# Loop mutations in a nanobody designed against an Mth938-like domain-containing protein

Target, an Mth938-like domain-containing protein from Pseudomonadota: MGMQITQHKPDTPFVIRGYDERSVRLPERELTASFILSAEQLIEDWPPRQVTDLTLDSLAPVFERQPEVVILATGARAIFPRAQLRAEFGSRGIGLEVMAIGAACRTFNVLVSEGRRAVIAVLFP

Starting binder, a 126-residue nanobody: QVQLQESGGGLVQAGGSLRLSCAASGNIDDIFITGWYRQAPGKERELVASILVIGLTRYADSVKGRFTISRDNAKNTVYLQMNSLKPEDTAVYYCAAGDDGLGGSLGLSEAGVKYWGQGTQVTVSS

Folding the sequences together gives this model.
């Protein structure tokens, strides 16, 4: 399954319009597979489906954004990645926040509206 | 179900300091933003300061530089440190928690408040 990349205009303060347990809605689409989103870029069909699928390779698109903070949405509740993977964020100076999908979407929208370099990565089964 | 318990209010002379506390209990995962509102006699209730779970803060212009909001995640408690108090700060201060949905605001609108504390009186004498 190949990833798809879409660019967004950086002056848009709200990129997420809705969410539920199986989807996230953006202005012109609905996402039902795992994805990575920043103020400028959407990466669709991100291969990981659960936290235990995450690897350094699967996280490379996240690290390439050079964000200040990554919000990792792990479904209905926060499920933390293994300590080795968490340490990789710290070694790069990147904050990692793990949250349920609702808190994650709200936090991402706030960070973008404040002009912060944030990435949200959403895992869907 | 979240309960918010304020403490730390009281009577203080102008120029003095007080520290308000808001301890949260119950289903605290429901809380995204915590803030302090105040209502002076004859005035509308206004947001004074707010803090997100990730530590971002916002202040009303009238209190910038004098008030500091902070959180202690281990105690599930949010604090409002109030310095250089003025008689105009006299009000009932309410702890409030909730979210503004997907609007992207650091502030907590009254419509977004899910839980209110009972309020604590702050009185600043001349």
């Amino acid at each position: 399954m190949g990833m798809q990349i879409t660019q967004h205009k950086p002056d848009t303060p709200f990129v997420i319009r809705g969410y539920d347990e199986r989807s996230v809605r953006l202005p012109e689409r609905e996402l039902t597979a795992s994805f990575i989103l920043s103020a400028e870029q959407l990466i669709e069909d991100w291969p990981p489906r659960q936290v235990t699928d995450l690897t350094l390779d699967s996280l490379a698109p996240v690290f390439e954004r050079q964000p200040e903070v990554v919000i990792l949405a792990t479904g209905a509740r926060a499920i933390f990645p293994r300590a080795q993977l968490r340490a990789e964020f710290g070694s790069r100076g990147i904050g990692l926040e793990v949250m349920a999908i609702g808190a994650a979407c709200r936090t991402f929208n706030v960070l973008v509206s404040e002009g912060r370099r944030a990435v949200i990565a959403v895992l869907f089964p | 179900q979240v309960q918010l318990q304020e403490s730390g209010g009281g009577l203080v002379q102008a120029g003095g300091s007080l520290r308000l506390s808001c301890a949260a209990s119950g289903n605290i995962d429901d809380i995204f933003i915590t803030g302090w509102y105040r209502q002076a006699p004859g005035k509308e209730r206004e947001l004074v300061a707010s803090i997100l779970v990730i530590g971002l803060t916002r202040y009303a212009d009238s209190v910038k530089g004098r008030f500091t909001i902070s959180r202690d995640n281990a105690k599930n408690t949010v604090y409002l440190q109030m310095n250089s108090l003025k008689p105009e700060d006299t009000a009932v201060y309410y702890c409030a928690a909730g979210d503004d949905g997907l609007g992207g605001s650091l502030g907590l609108s009254e419509a977004g408040v899910k839980y209110w504390g009972q309020g604590t009186q702050v009185t600043v004498s001349s």

The site on the target comprises helical residues A103, C105, R106, T107, N109, V110, L111, S113 and E114, strand residues R17, G18, Y19, E97 and M99, and loop residues I16 and R116. Numbering is sequential along each chain and follows no antibody scheme.

All structures and binding outcomes are computed, and none has been measured. Each candidate is made from the working design, the best sequence so far, and compared with it. The starting nanobody cannot be placed reliably on the target, so its contacts are unknown.

## L56V+G101L+L102H+G103A

This candidate shortens L56 in CDR2 and, in CDR3, replaces two glycines and the leucine between them. It seems from the prediction that the variant binds less strongly than the working design. Its placement is also uncertain, so contacts offer no explanation.

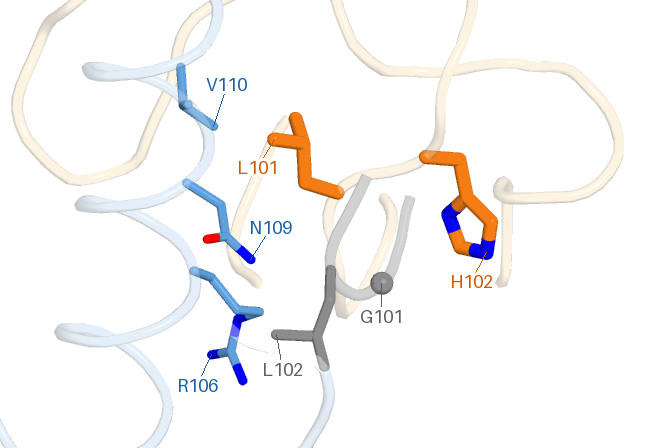
L102H and G101L near target R106, N109 and V110, with the old binder laid onto the new pose, old side chains gray, new ones orange and target residues blue. Only one of the repeated predictions is pictured each time, with dashes for its possible hydrogen bonds; the text counts only contacts that most of the models share.

## F32G+L102M

These mutations remove an aromatic ring from CDR1 and exchange a branched CDR3 side chain for flexible methionine. What they produce is weaker predicted binding. Lost hydrophobic surface could matter, but there is no dependable structure in which to check.

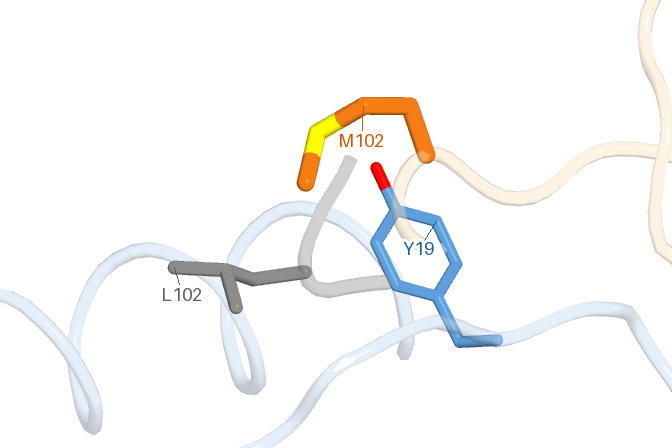
L102M near target Y19, with the old binder laid onto the new pose.

## I54F+L102F

Phenylalanine replaces an aliphatic residue in both CDR2 and CDR3. Relative to the working design, the pair weakens the modelled association. The pose stays unresolved, although the result suggests that extra hydrophobic bulk is not sufficient.

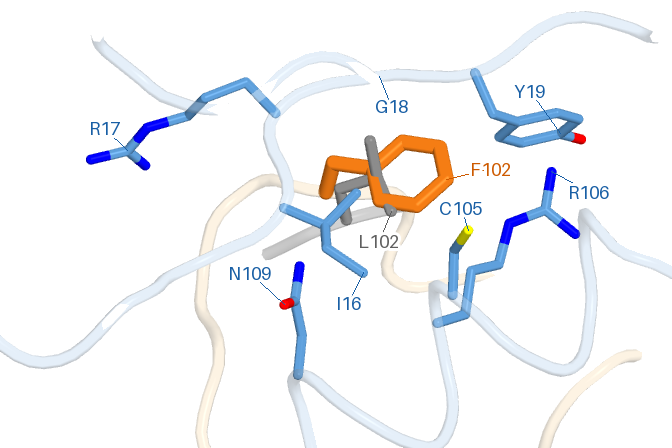
L102F among target I16, R17, G18, Y19, C105, R106 and N109.

## L56R+G101T+G103A+L106F

CDR2 gains a positive charge, while CDR3 loses two glycines and acquires an aromatic ring. The variant probably binds less strongly, according to the calculation. No reliable pose emerges, and the loss cannot be assigned to any one mutation.

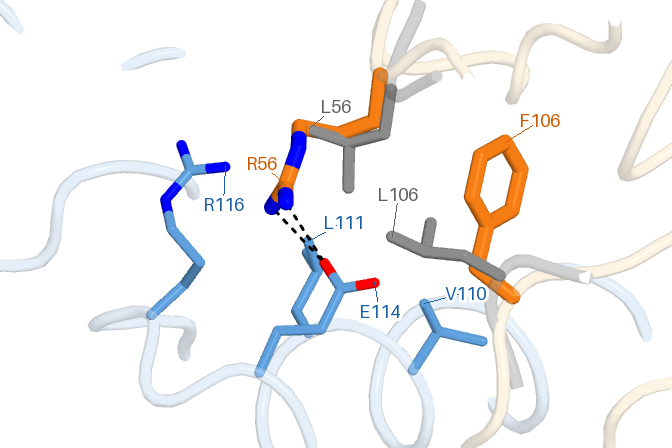
L56R and L106F near target V110, L111, E114 and R116.

## L102G+L106G

Two CDR3 leucines lose their side chains. With these mutations, the predicted affinity falls. The contacts remain unknown, but a loop already rich in glycine would have less nonpolar surface to bury and might cost more entropy to order.

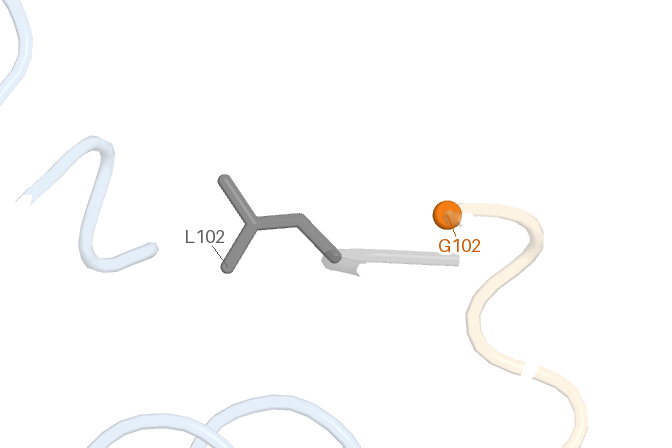
L102G, with the old binder laid onto the new pose and no target residue close enough to draw.

## L56S+G101L

A small polar serine replaces a CDR2 leucine, and leucine replaces a CDR3 glycine. The modelled variant seems to bind less strongly than the working design. Its orientation is too uncertain to show why, and the starting sequence remains in place.

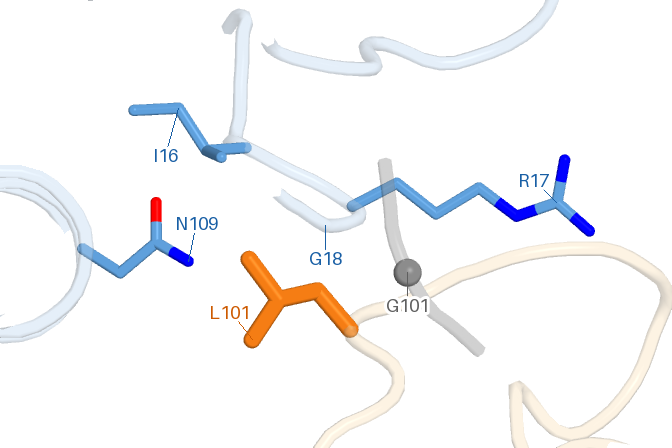
G101L near target I16, R17, G18 and N109, with the old binder laid onto the new pose.

## L52I+G112K

L52I moves a CDR2 side-chain branch closer to the backbone, and G112K adds a lysine to CDR3. Neither original residue has known contacts. What the pair produces is far tighter predicted binding, and the candidate becomes the working design.

The binder now adopts a defined pose, with its I52 resting against target V110 and its K112 making no lasting contact. Isoleucine may fit that small nonpolar patch better, or replacing glycine may restrain CDR3. The two effects cannot be separated.

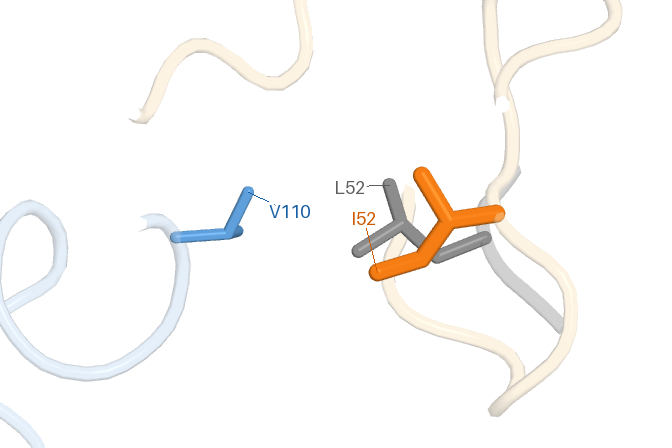
L52I beside target V110.

## V53E+G107R

Charged residues replace V53 in CDR2 and G107 in CDR3, neither of which consistently touches the target. Relative to the working design, the mutations strengthen the computed association, and both are kept. The new residues form no stable contacts either, so the interface does not explain the gain.

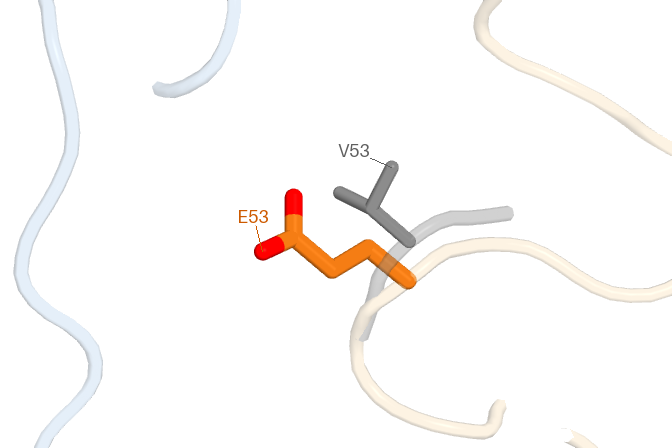
V53E, with no target residue close enough to draw.

## L102D+G104K

Both mutations put charges in CDR3. Binder L102 nestles among target I16, R17, G18, Y19, C105 and R106 and has a backbone hydrogen bond with target N109. Binder G104 has one with target S113. The variant is predicted to bind far less strongly and is dropped.

The pose becomes unreliable. Aspartate would be costly to desolvate where leucine packs, and lysine may disfavor a backbone conformation open to glycine. Either could be responsible.

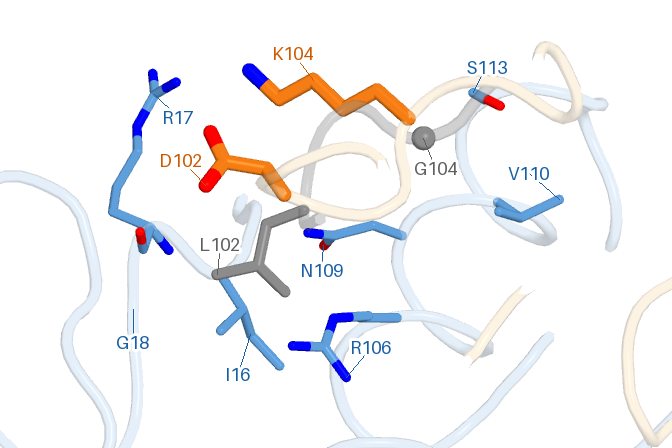
L102D and G104K near target I16, R17, G18, R106, N109, V110 and S113.

## I54S+G101Q

Serine replaces CDR2 residue I54, which lies against target E97, T107 and L111. Glutamine replaces CDR3 residue G101, which only grazes target R106. With these mutations, the expected affinity falls sharply. The binder no longer has a clear placement, perhaps because serine cannot cover the surface that isoleucine does, though glutamine may also disturb CDR3.

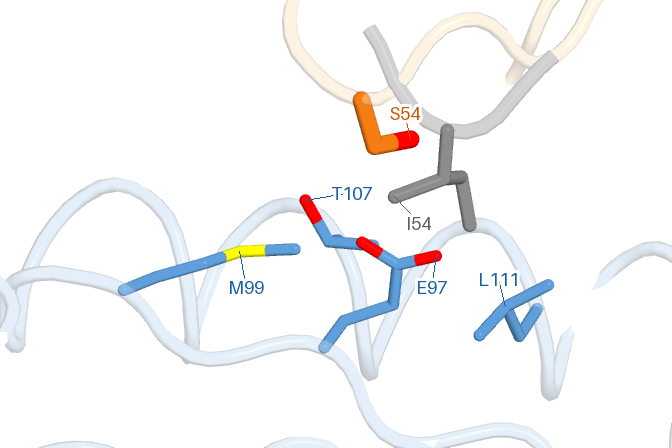
I54S near target E97, M99, T107 and L111.

## T57A+G103T

CDR2 loses a threonine and CDR3 gains one, at positions with no persistent target contact. It seems from the calculation that this variant binds more strongly, and it becomes the working design. Neither new residue engages the target steadily, so any benefit is presumably indirect, possibly through loop shape.

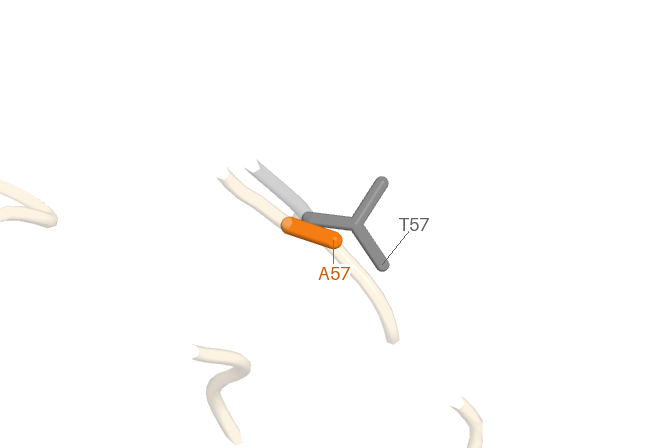
T57A, with no target residue near enough to show.

## E53D+I54T

In CDR2, aspartate shortens E53, which has no regular partner on the target. Threonine replaces I54, which contacts target E97, T107 and L111. What this produces is much weaker predicted binding.

No trustworthy pose remains. Threonine keeps the beta branch of isoleucine but is smaller and more polar, suggesting that branching alone is insufficient. An indirect effect of E53D is also possible.

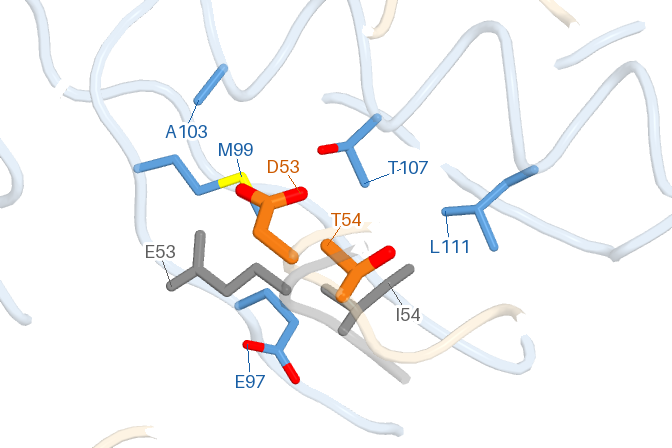
I54T and E53D near target E97, M99, A103, T107 and L111, with the variant laid onto the earlier design's pose.

## D99K+L102N

D99K reverses the charge of a CDR3 residue that forms a salt bridge with target R106. L102N substitutes an amide for the leucine lying between target residues 16–19 and the helix. Relative to the working design, the pair greatly weakens the modelled association.

Binder K99 still touches target R106, but the salt bridge is gone, and binder N102 holds no steady contact. A new backbone hydrogen bond between binder G101 and target R106 apparently cannot offset the like charges and lost packing.

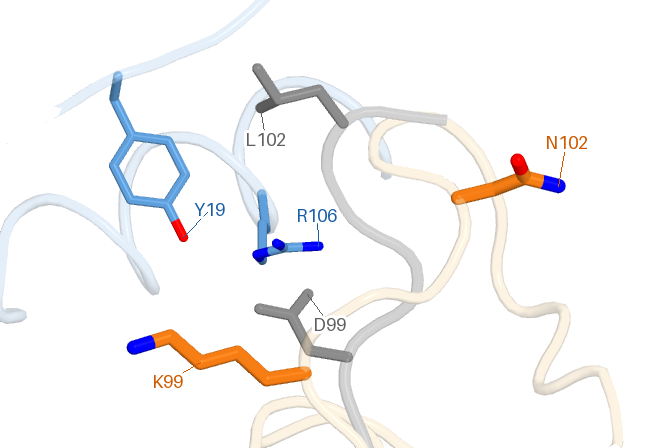
L102N and D99K near target Y19 and R106, with the old binder laid onto the new pose.

## I54M+D99Y

Methionine replaces the CDR2 isoleucine that sits on target E97, T107 and L111, and tyrosine replaces the CDR3 aspartate paired with target R106. By prediction, the variant probably binds far less strongly.

Binder M54 reaches the same target residues, while binder Y99 leans on target R106 and hydrogen-bonds to it and to target Y19. The missing salt bridge is a plausible cause, as with D99K, although flexible methionine may also fit less well.

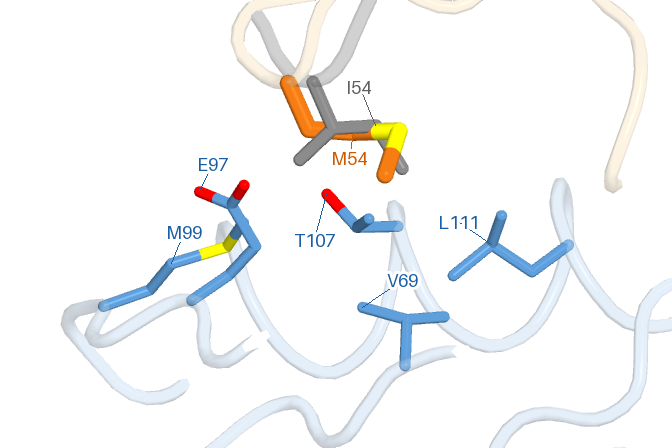
I54M near target V69, E97, M99, T107 and L111.

## R58Y+D100N+E110R+K114D

These mutations neutralize R58 in CDR2 and D100 in CDR3 and reverse two other CDR3 charges. None of the original residues stays in contact with the target. With this set, the predicted affinity rises, and all four are carried forward.

The replacements also lack stable contacts, but binder D99 and G101 gain backbone hydrogen bonds with target R106. The altered charges may help CDR3 settle against that arginine, though no single mutation can be credited.

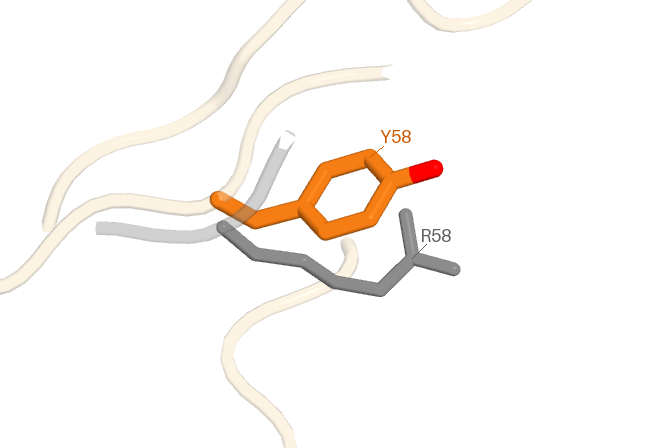
R58Y, with no target residue close enough to draw.

## L102K+L106K

Lysines replace binder L102, lodged against target residues 16–19, C105 and R106, and binder L106, which rests on target V110 and E114. The modelled variant seems to bind far less strongly than the working design.

Its placement becomes uncertain. Although target E114 offers an opposite charge, these CDR3 positions appear to depend on nonpolar packing, and binder K102 would also lie near target R17 and R106.

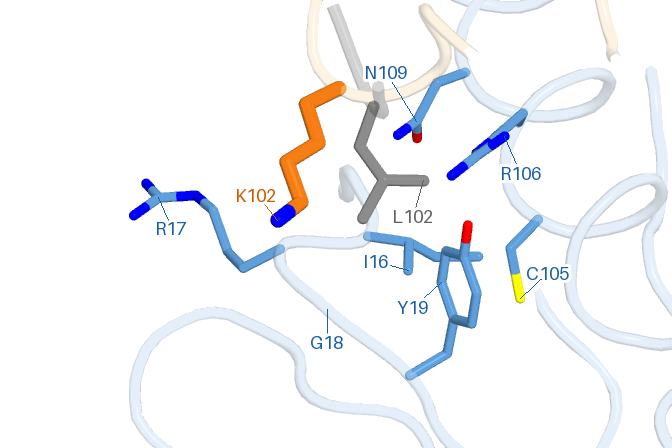
L102K among target I16, R17, G18, Y19, C105, R106 and N109.

## I52V+L56V+L102P+S105T

In CDR2, valines shorten I52 and L56, which contact target V110 and L111, respectively. In CDR3, proline replaces the well-packed L102, and threonine replaces S105, which just brushes target V110. What the set produces is far weaker predicted binding.

The pose is again unresolved. The valines may leave gaps, while proline could bend the loop and disrupt the backbone hydrogen bond with target N109.

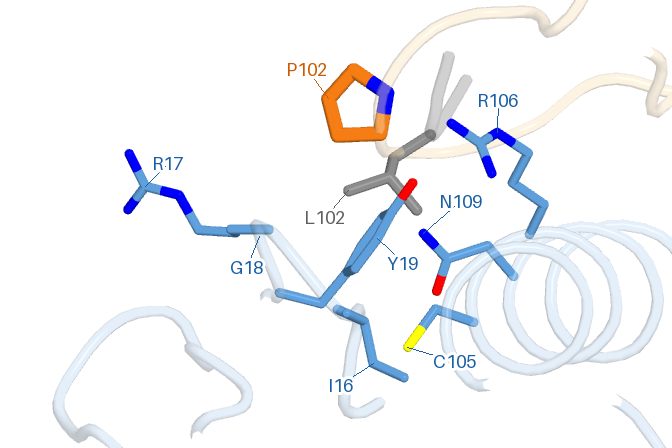
L102P among target I16, R17, G18, Y19, C105, R106 and N109, with the variant laid onto the earlier design's pose.

## The final design and the target's preferences

The best design overall carries L52I+V53E+T57A+R58Y+D100N+G103T+G107R+E110R+G112K+K114D. It has a confidently modelled interface and is predicted to bind far more strongly than the starting nanobody.

Final sequence: QVQLQESGGGLVQAGGSLRLSCAASGNIDDIFITGWYRQAPGKERELVASIIEIGLAYYADSVKGRFTISRDNAKNTVYLQMNSLKPEDTAVYYCAAGDNGLTGSLRLSRAKVDYWGQGTQVTVSS

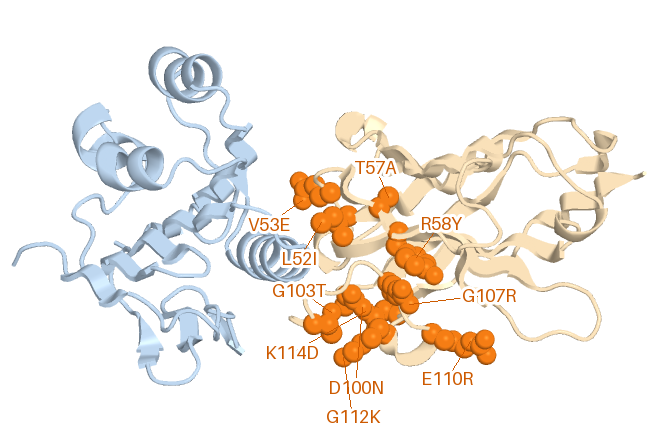
The whole final complex, with the target pale blue, the binder pale orange and side chains that differ from the start as orange spheres.

The predictions favor a hydrophobic surface laid along the target's helical residues. Binder F32 covers target R106, T107 and V110, and binder L106 meets target V110 and E114. From CDR2, I52 contacts target V110, I54 spans target E97, T107 and L111, and L56 adjoins target L111. Binder L102 fits between target residues 16–19 and the helix. Branched aliphatic side chains appear best at binder positions 54 and 102: every replacement tried, even methionine or phenylalanine, accompanies weaker predicted binding, although always alongside other mutations.

They also favor an acidic residue at binder position 99, paired with target R106, and a CDR3 shape that allows backbone hydrogen bonds with target R106, N109 and S113. Apart from L52I, the retained mutations lie at positions without steady target contact, making these the more promising places to vary. The changes to avoid, on this computed evidence, are removing the salt bridge and putting small, polar or charged residues at the hydrophobic contacts.